Researcher: The target is thymidylate synthase from Aquimarina.

Target sequence: MEHFSNEFCQIDLYDQYAILTINENVEFSLGRASILRDKLKKHYESKSFIMISHRKFEHKVSPEIYKQGVLDNMKGLAIVSSSDKERDKAILEQPLYGKSFAFFSTLEEAKAWAKSFF

Starting minibinder: MKEIQTNSDLSFEEAKEFVRRFGENLFKTKDIIIEDEKISDDLYDFTVIYYPDGKPAEDILLRFIKSQ

The predicted pose of the binder on its target:
């Protein structure tokens, strides 16, 4: 497991999945997504993995990220939040992401889901 | 009952295998029951049921919606 942290996020990199937390009061722009994409590319190379986005805080996510900011070997995206607002947002975001997408209220559920790809 | 929606391109049989692994991973046991319903070519429902010793059953609905 590798850990990376900077001014806008924290990410834990496991063999089959990564757990991303965006920092409070941060807009998750395409430029910031590009930084994460480069880190993920270095860690996973061509190996398949699942992204788990742990939304501890409310964030605005640019729609272009779902088209341009993702890696081909990212096979699924799980959104984790205890917030009903974030669940409703995730439901609206599902059509924008072209691979497997799911929402969970707990990280434990998301990890179980991510492992099910392998 | 908790509901999880997954957009994916999995076939019905692939989704069923996925759901079994999910239930086993989540509940940490192979002793689970899966009820399935193919509602259409693009919509599948799976209910994972777990009976913990001395506790009420736990149910999770997974709905698979085929993506484009």

Modeller: Every structure and binding effect here is inferred by computation, not measured.

Researcher: What does Ile4→Phe + Asn25→Tyr do to the binder?

Modeller: The pair is predicted to be harmless, with no gain, so the start remains the current lead. On the first strand, Phe4 keeps the contact with target Phe104 and adds Glu109. On the helix, Tyr25 lies against target Ala112, Lys115 and Ser116 but gives up asparagine's hydrogen bonds. Added packing may offset the lost bonds.

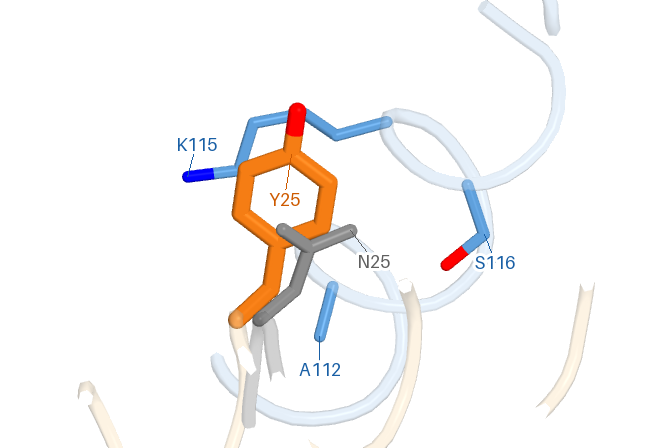
Asn25→Tyr, with the old side chain gray, the new one orange, and target Ala112, Lys115 and Ser116 blue. Each close-up shows one of several predicted models, with close polar atoms joined by dashes; some don't hold up in repeat predictions, and the text doesn't count them.

Researcher: What about Thr6→Ile + Thr47→Ile?

Modeller: This design ranks higher and becomes the current lead. Thr6 packs against and hydrogen-bonds to target Trp113, whereas Ile6 only grazes Phe101, Ala102 and Trp113. Position 47, on the binder's third strand, has no lasting target contact either way. The contacts don't explain the gain, and neither replacement can be credited alone.

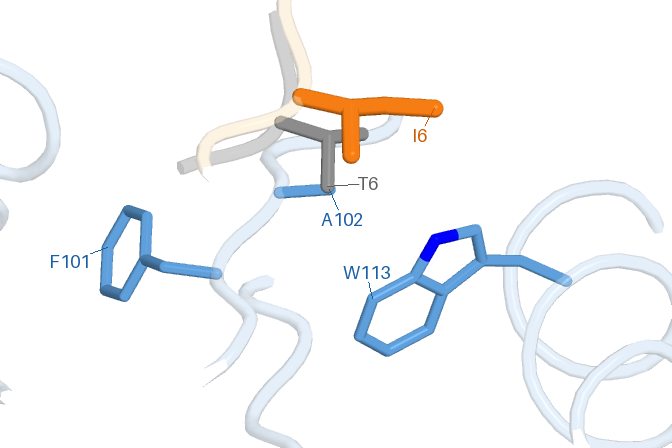
Thr6→Ile beside target Phe101, Ala102 and Trp113.

Researcher: And Asn7→Phe + Glu35→Leu?

Modeller: That is a large predicted loss, leaving no reliable binding arrangement. In the current lead, Asn7 hydrogen-bonds to target Gln94 and pairs backbone to backbone with Phe101, while Glu35, on the second strand, makes no stable target contact. A bulky ring might disturb the strand pairing, though Leu35 could also affect the binder's fold.

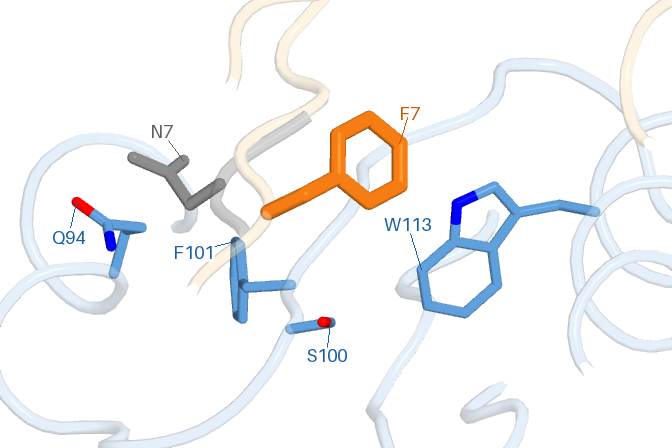
Asn7→Phe with target Gln94, Ser100, Phe101 and Trp113.

Researcher: How does Phe18→Tyr + Phe22→Trp fare?

Modeller: It is expected to be a far weaker binder, and its placement is uncertain. Both phenylalanines project from the binder's helix onto a target helix, Phe18 against Trp113, Ser116 and Phe117, and Phe22 against Ala112 and Trp113. This largely hydrophobic patch may have little room for an added hydroxyl or a larger ring.

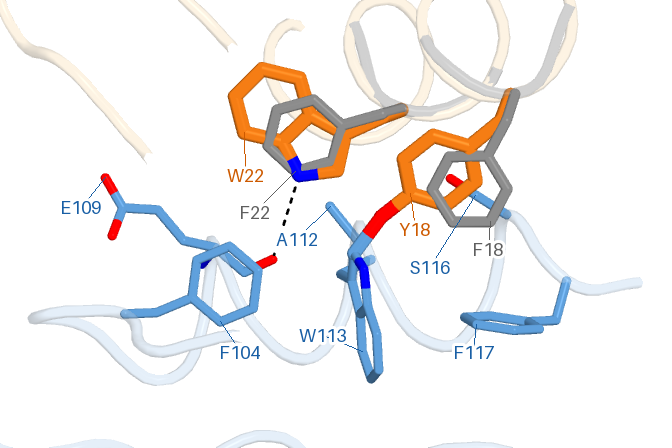
Phe18→Tyr + Phe22→Trp near target Ala112, Trp113, Ser116 and Phe117.

Researcher: What happens with Leu10→Phe?

Modeller: The ranking is about the same, and the replacement is not kept. Leu10, in a binder loop, has no consistent contact with the target, while Phe10 reaches target Phe117. Binder Ser8 also settles against target Ser100. Aromatic rings often pack well together, but here the extra contact brings no clear benefit.

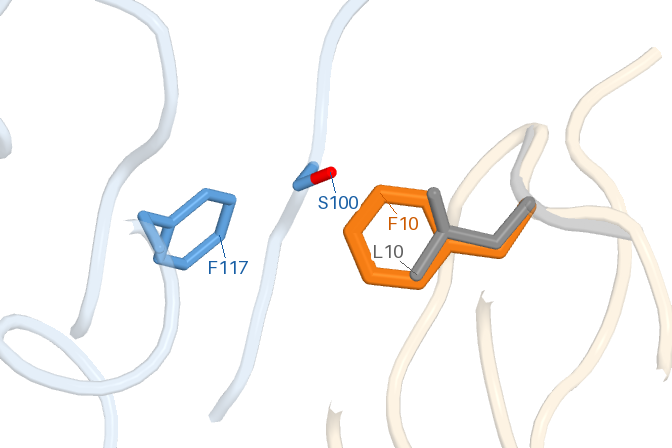
Leu10→Phe with target Ser100 and Phe117.

Researcher: And Asn7→Arg?

Modeller: It is predicted to be harmless, and the current lead stands. Arg7 loses the hydrogen bond to target Gln94 but still rests against it and keeps the backbone pairing with Phe101. That suggests asparagine's bond to Gln94 is dispensable.

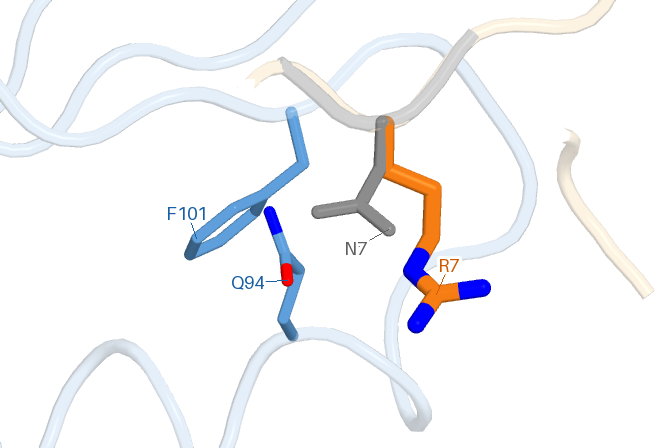
Asn7→Arg beside target Gln94 and Phe101.

Researcher: What comes of Asp41→Glu + Ser67→Arg?

Modeller: Predicted affinity hardly changes, so neither loop replacement carries forward. Position 41 has no persistent target contact before or after. Ser67 only brushes target Gln94, whereas Arg67 hydrogen-bonds to the backbone of Tyr97 and lies against Gly98. The cost of ordering a long, flexible side chain may cancel those contacts.

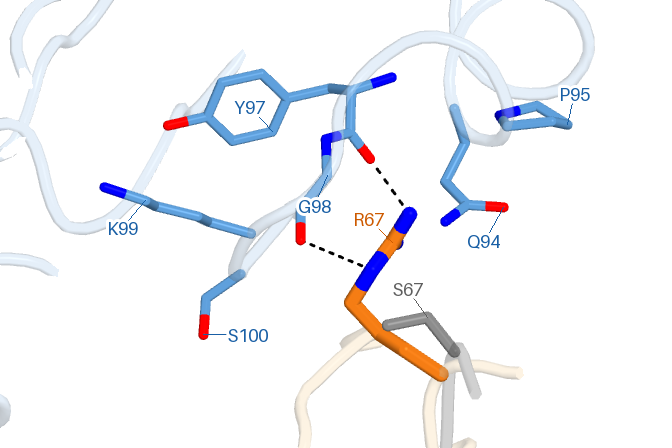
Ser67→Arg near target Gln94, Tyr97 and Gly98.

Researcher: How about Ile4→Val + Phe22→Asp?

Modeller: The pair is predicted to be very harmful, with no dependable bound structure. Valine shortens the side chain that meets target Phe104, and aspartate puts a charge where a ring covers target Ala112 and Trp113. Burying a charge is costly, which makes Asp22 the likelier cause, although its effect isn't isolated.

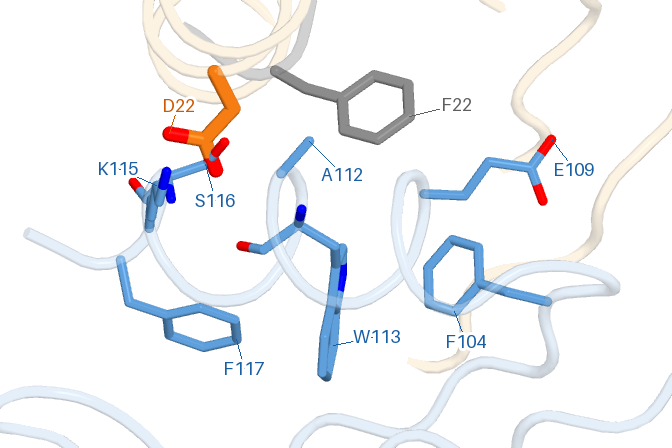
Phe22→Asp, overlaid on the earlier design's pose, near target Phe104, Ala112 and Trp113.

Researcher: What does Lys2→His + Arg21→Ser do?

Modeller: It is expected to reduce affinity. Lys2, in the binder's opening loop, forms a salt bridge with target Glu109 and a hydrogen bond to Ser105; His2 offers only a hydrogen bond to Glu109. On the helix, Ser21 still touches target Ser116 but lacks arginine's bond to its backbone. Lost charge and shorter reach could both contribute.

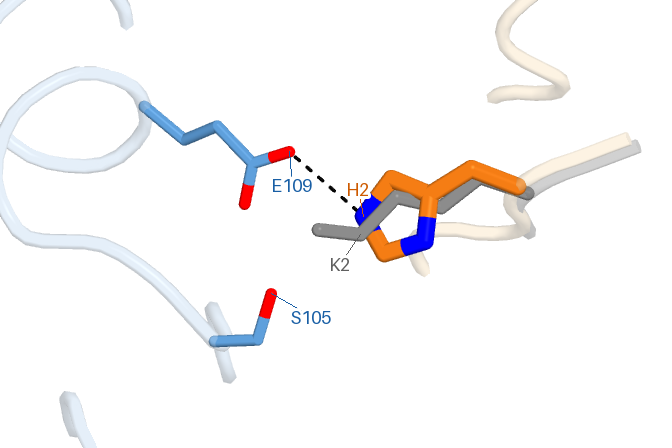
Lys2→His with target Ser105 and Glu109.

Researcher: And Gln5→Ile + Leu26→Phe?

Modeller: This design ranks lower. Either residue at strand position 5 only skims target Phe101 through Phe103, with isoleucine also grazing Arg87. Phe26 meets the same target residues as Leu26: Glu108, Glu109 and Ala112. Such similar contacts leave the loss unexplained.

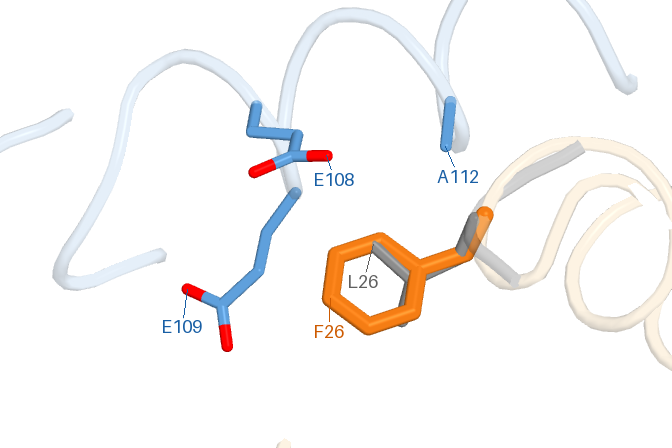
Leu26→Phe beside target Glu108, Glu109 and Ala112.

Researcher: Where does Lys2→Val + Ile6→Val land?

Modeller: It is a predicted loss. Val2 scarcely reaches target Glu109 and can form neither the salt bridge nor the side-chain bond to Ser105. Val6, like Ile6, makes only glancing contacts around target Phe101, Ala102 and Trp113. The missing lysine is therefore the more plausible cause.

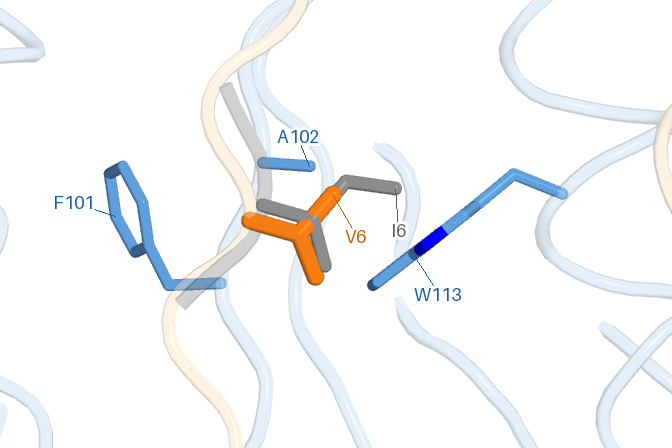
Ile6→Val with target Phe101, Ala102 and Trp113.

Researcher: What about Ile4→Tyr + Phe22→Leu?

Modeller: A weaker binder is expected. Tyr4 keeps the contact with target Phe104 and adds packing and a hydrogen bond to Glu109. Leu22 retains phenylalanine's target partners, including Ala112 and Trp113, while binder Leu26 loses touch with target Glu108. Leucine may fill the site less fully than a ring, though Tyr4 could share the blame.

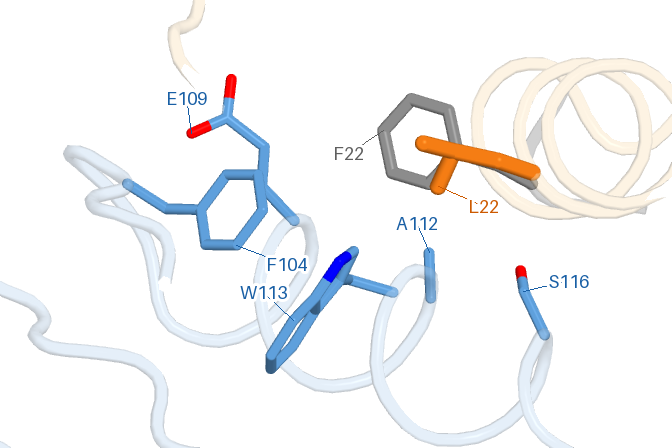
Phe22→Leu near target Ala112, Trp113 and Ser116.

Researcher: And Arg21→Gln + Phe22→Tyr?

Modeller: That ranks far lower, and the binder cannot be placed with confidence. Glutamine may not reach the backbone of target Ser116 as arginine does, and tyrosine brings a hydroxyl toward the nonpolar surface of Ala112 and Trp113. Either could unsettle the meeting of the two helices.

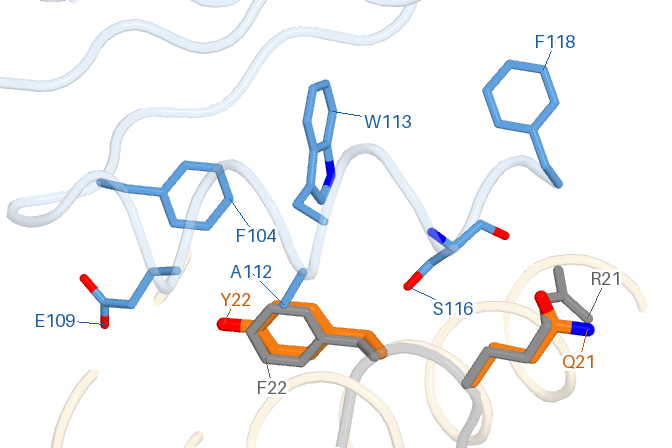
Arg21→Gln + Phe22→Tyr with target Ala112, Trp113 and Ser116.

Researcher: How does Phe22→Ile + Asn25→Ser compare?

Modeller: It is expected to reduce affinity sharply, and no convincing complex emerges. Isoleucine branches close to the backbone and may imitate a flat ring poorly against target Trp113. Serine is shorter than Asn25, which touches target Ala112 and hydrogen-bonds to Ser116. Since Tyr25 is tolerated without that bond, lost packing may matter more.

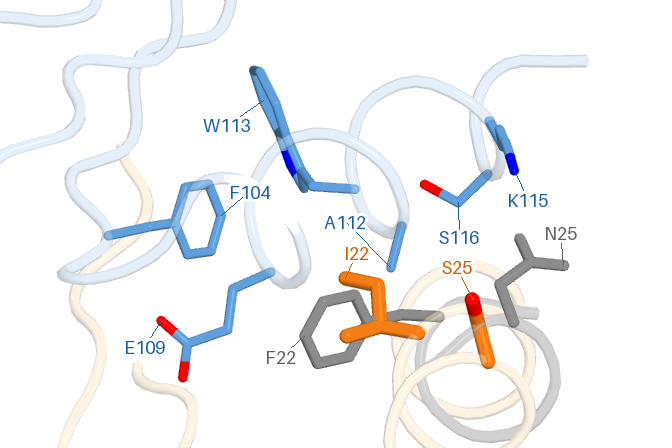
Phe22→Ile + Asn25→Ser beside target Ala112, Trp113, Lys115 and Ser116.

Researcher: What happens with Ser67→Asn?

Modeller: It is predicted to be helpful, and joins Ile6 and Ile47 in the current lead. Where serine only brushes target Gln94, Asn67 hydrogen-bonds to it and to the backbone of Lys99. The amide reaches farther and can both donate and accept bonds, which seems to suit this target loop without arginine's flexibility.

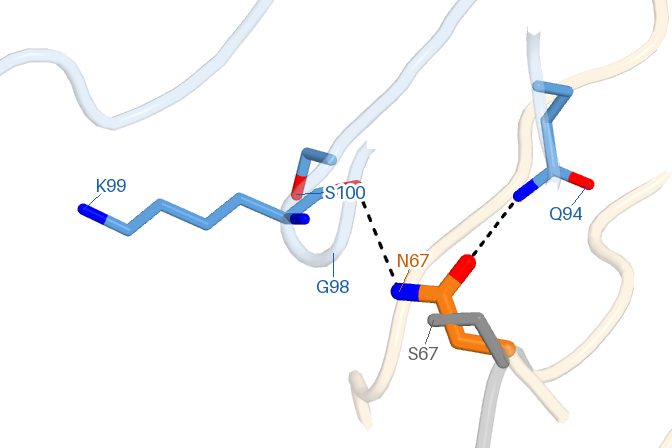
Ser67→Asn with target Gln94, Gly98, Lys99 and Ser100.

Researcher: And Arg21→Trp + Asn25→Ser?

Modeller: The predicted loss is large, with no trustworthy bound arrangement. In the current lead, Arg21 bonds to the backbone of target Ser116, and Asn25 bonds to Ser116 and the backbone of Ala112. A bulky ring and a short serine may fit this end of the target helix poorly, but their effects can't be separated.

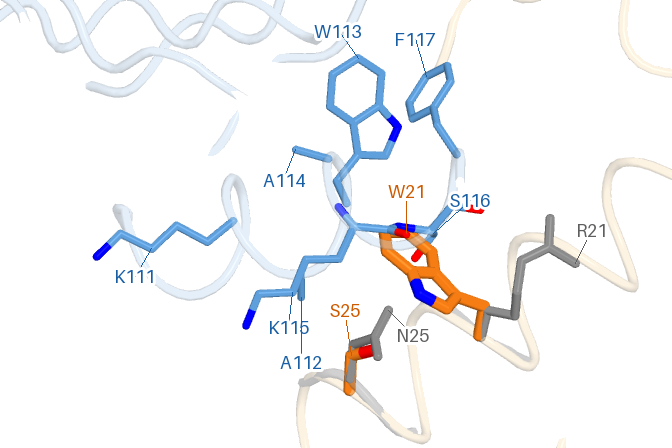
Arg21→Trp + Asn25→Ser, overlaid on the earlier design's pose, near target Ala112, Lys115 and Ser116.

Researcher: What does Lys2→Gln + Asn7→Thr give?

Modeller: This is expected to be a weaker binder. Gln2 hydrogen-bonds to target Ser105 and Glu109 but forms no salt bridge. Thr7 keeps the strand pairing and adds bonds to target Ser100 and Phe101, while binder Asn67 loses its bond to target Lys99. The extra hydrogen bonds apparently don't make up for what is lost.

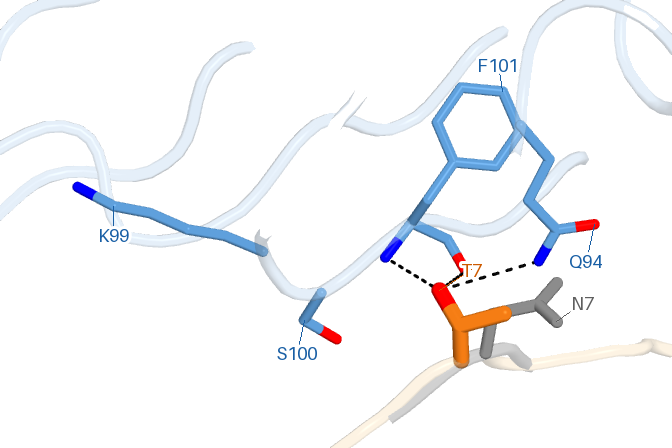
Asn7→Thr beside target Gln94, Lys99, Ser100 and Phe101.

Researcher: How about Ile6→Thr + Leu10→Phe?

Modeller: The pair is expected to enhance affinity, and this design becomes the current lead. Thr6 regains the packing and hydrogen bond with target Trp113 that Ile6 lacks, and Phe10 adds contact with Phe117. Binder Ser8 also meets target Ser100, and Asn67 bonds to the backbone of target Gly98. Phe10 alone is neutral in an earlier design, and removing Thr6 is part of an earlier gain, so the benefit may depend on the combination.

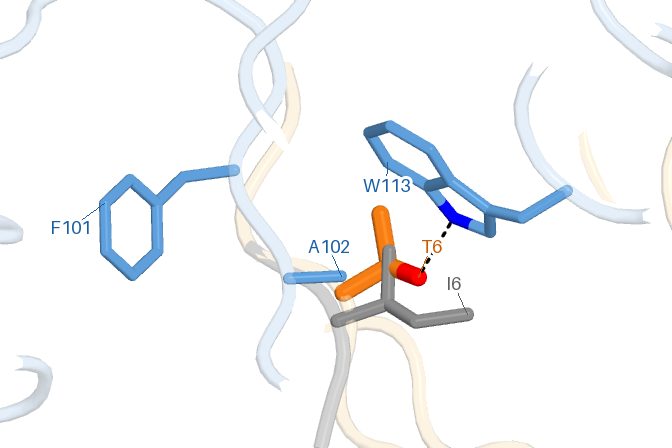
Ile6→Thr with target Phe101, Ala102 and Trp113.

Researcher: Which design ranks highest overall?

Modeller: That one, which differs from the start by Leu10→Phe + Thr47→Ile + Ser67→Asn. It ranks far higher than the start, and its interface is confidently predicted.

Its sequence: MKEIQTNSDFSFEEAKEFVRRFGENLFKTKDIIIEDEKISDDLYDFIVIYYPDGKPAEDILLRFIKNQ

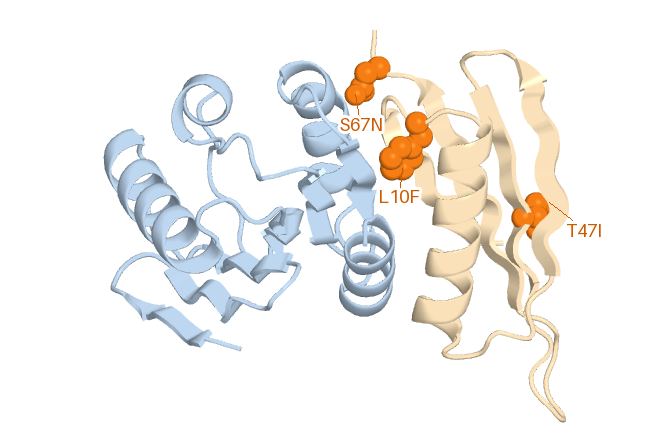
The whole final complex, with the target pale blue, the binder pale orange, and side chains that differ from the start as orange spheres.

Researcher: What does this target want from a binder?

Modeller: The predictions favor a helix that lays Phe18, Phe22 and Leu26 along the target helix around Ala112 and Trp113, with Arg21 and Asn25 supplying hydrogen bonds near target Ser116. Alongside it, they favor a strand that pairs with target Phe101 through the backbone of position 7, where asparagine or arginine serves, and sets hydrophobic Ile4 on target Phe104. At the edges, they favor a positive Lys2 facing target Glu109, a short amide at 67 for the backbone around target Lys99, and Thr6 together with Phe10 against target Trp113 and Phe117.

They argue against removing the charge at binder position 2 or replacing Arg21 or Phe22, and against phenylalanine at 7 or serine at 25. Every such design ranks lower, though each carries a second replacement. Extra contacts alone don't ensure a predicted gain.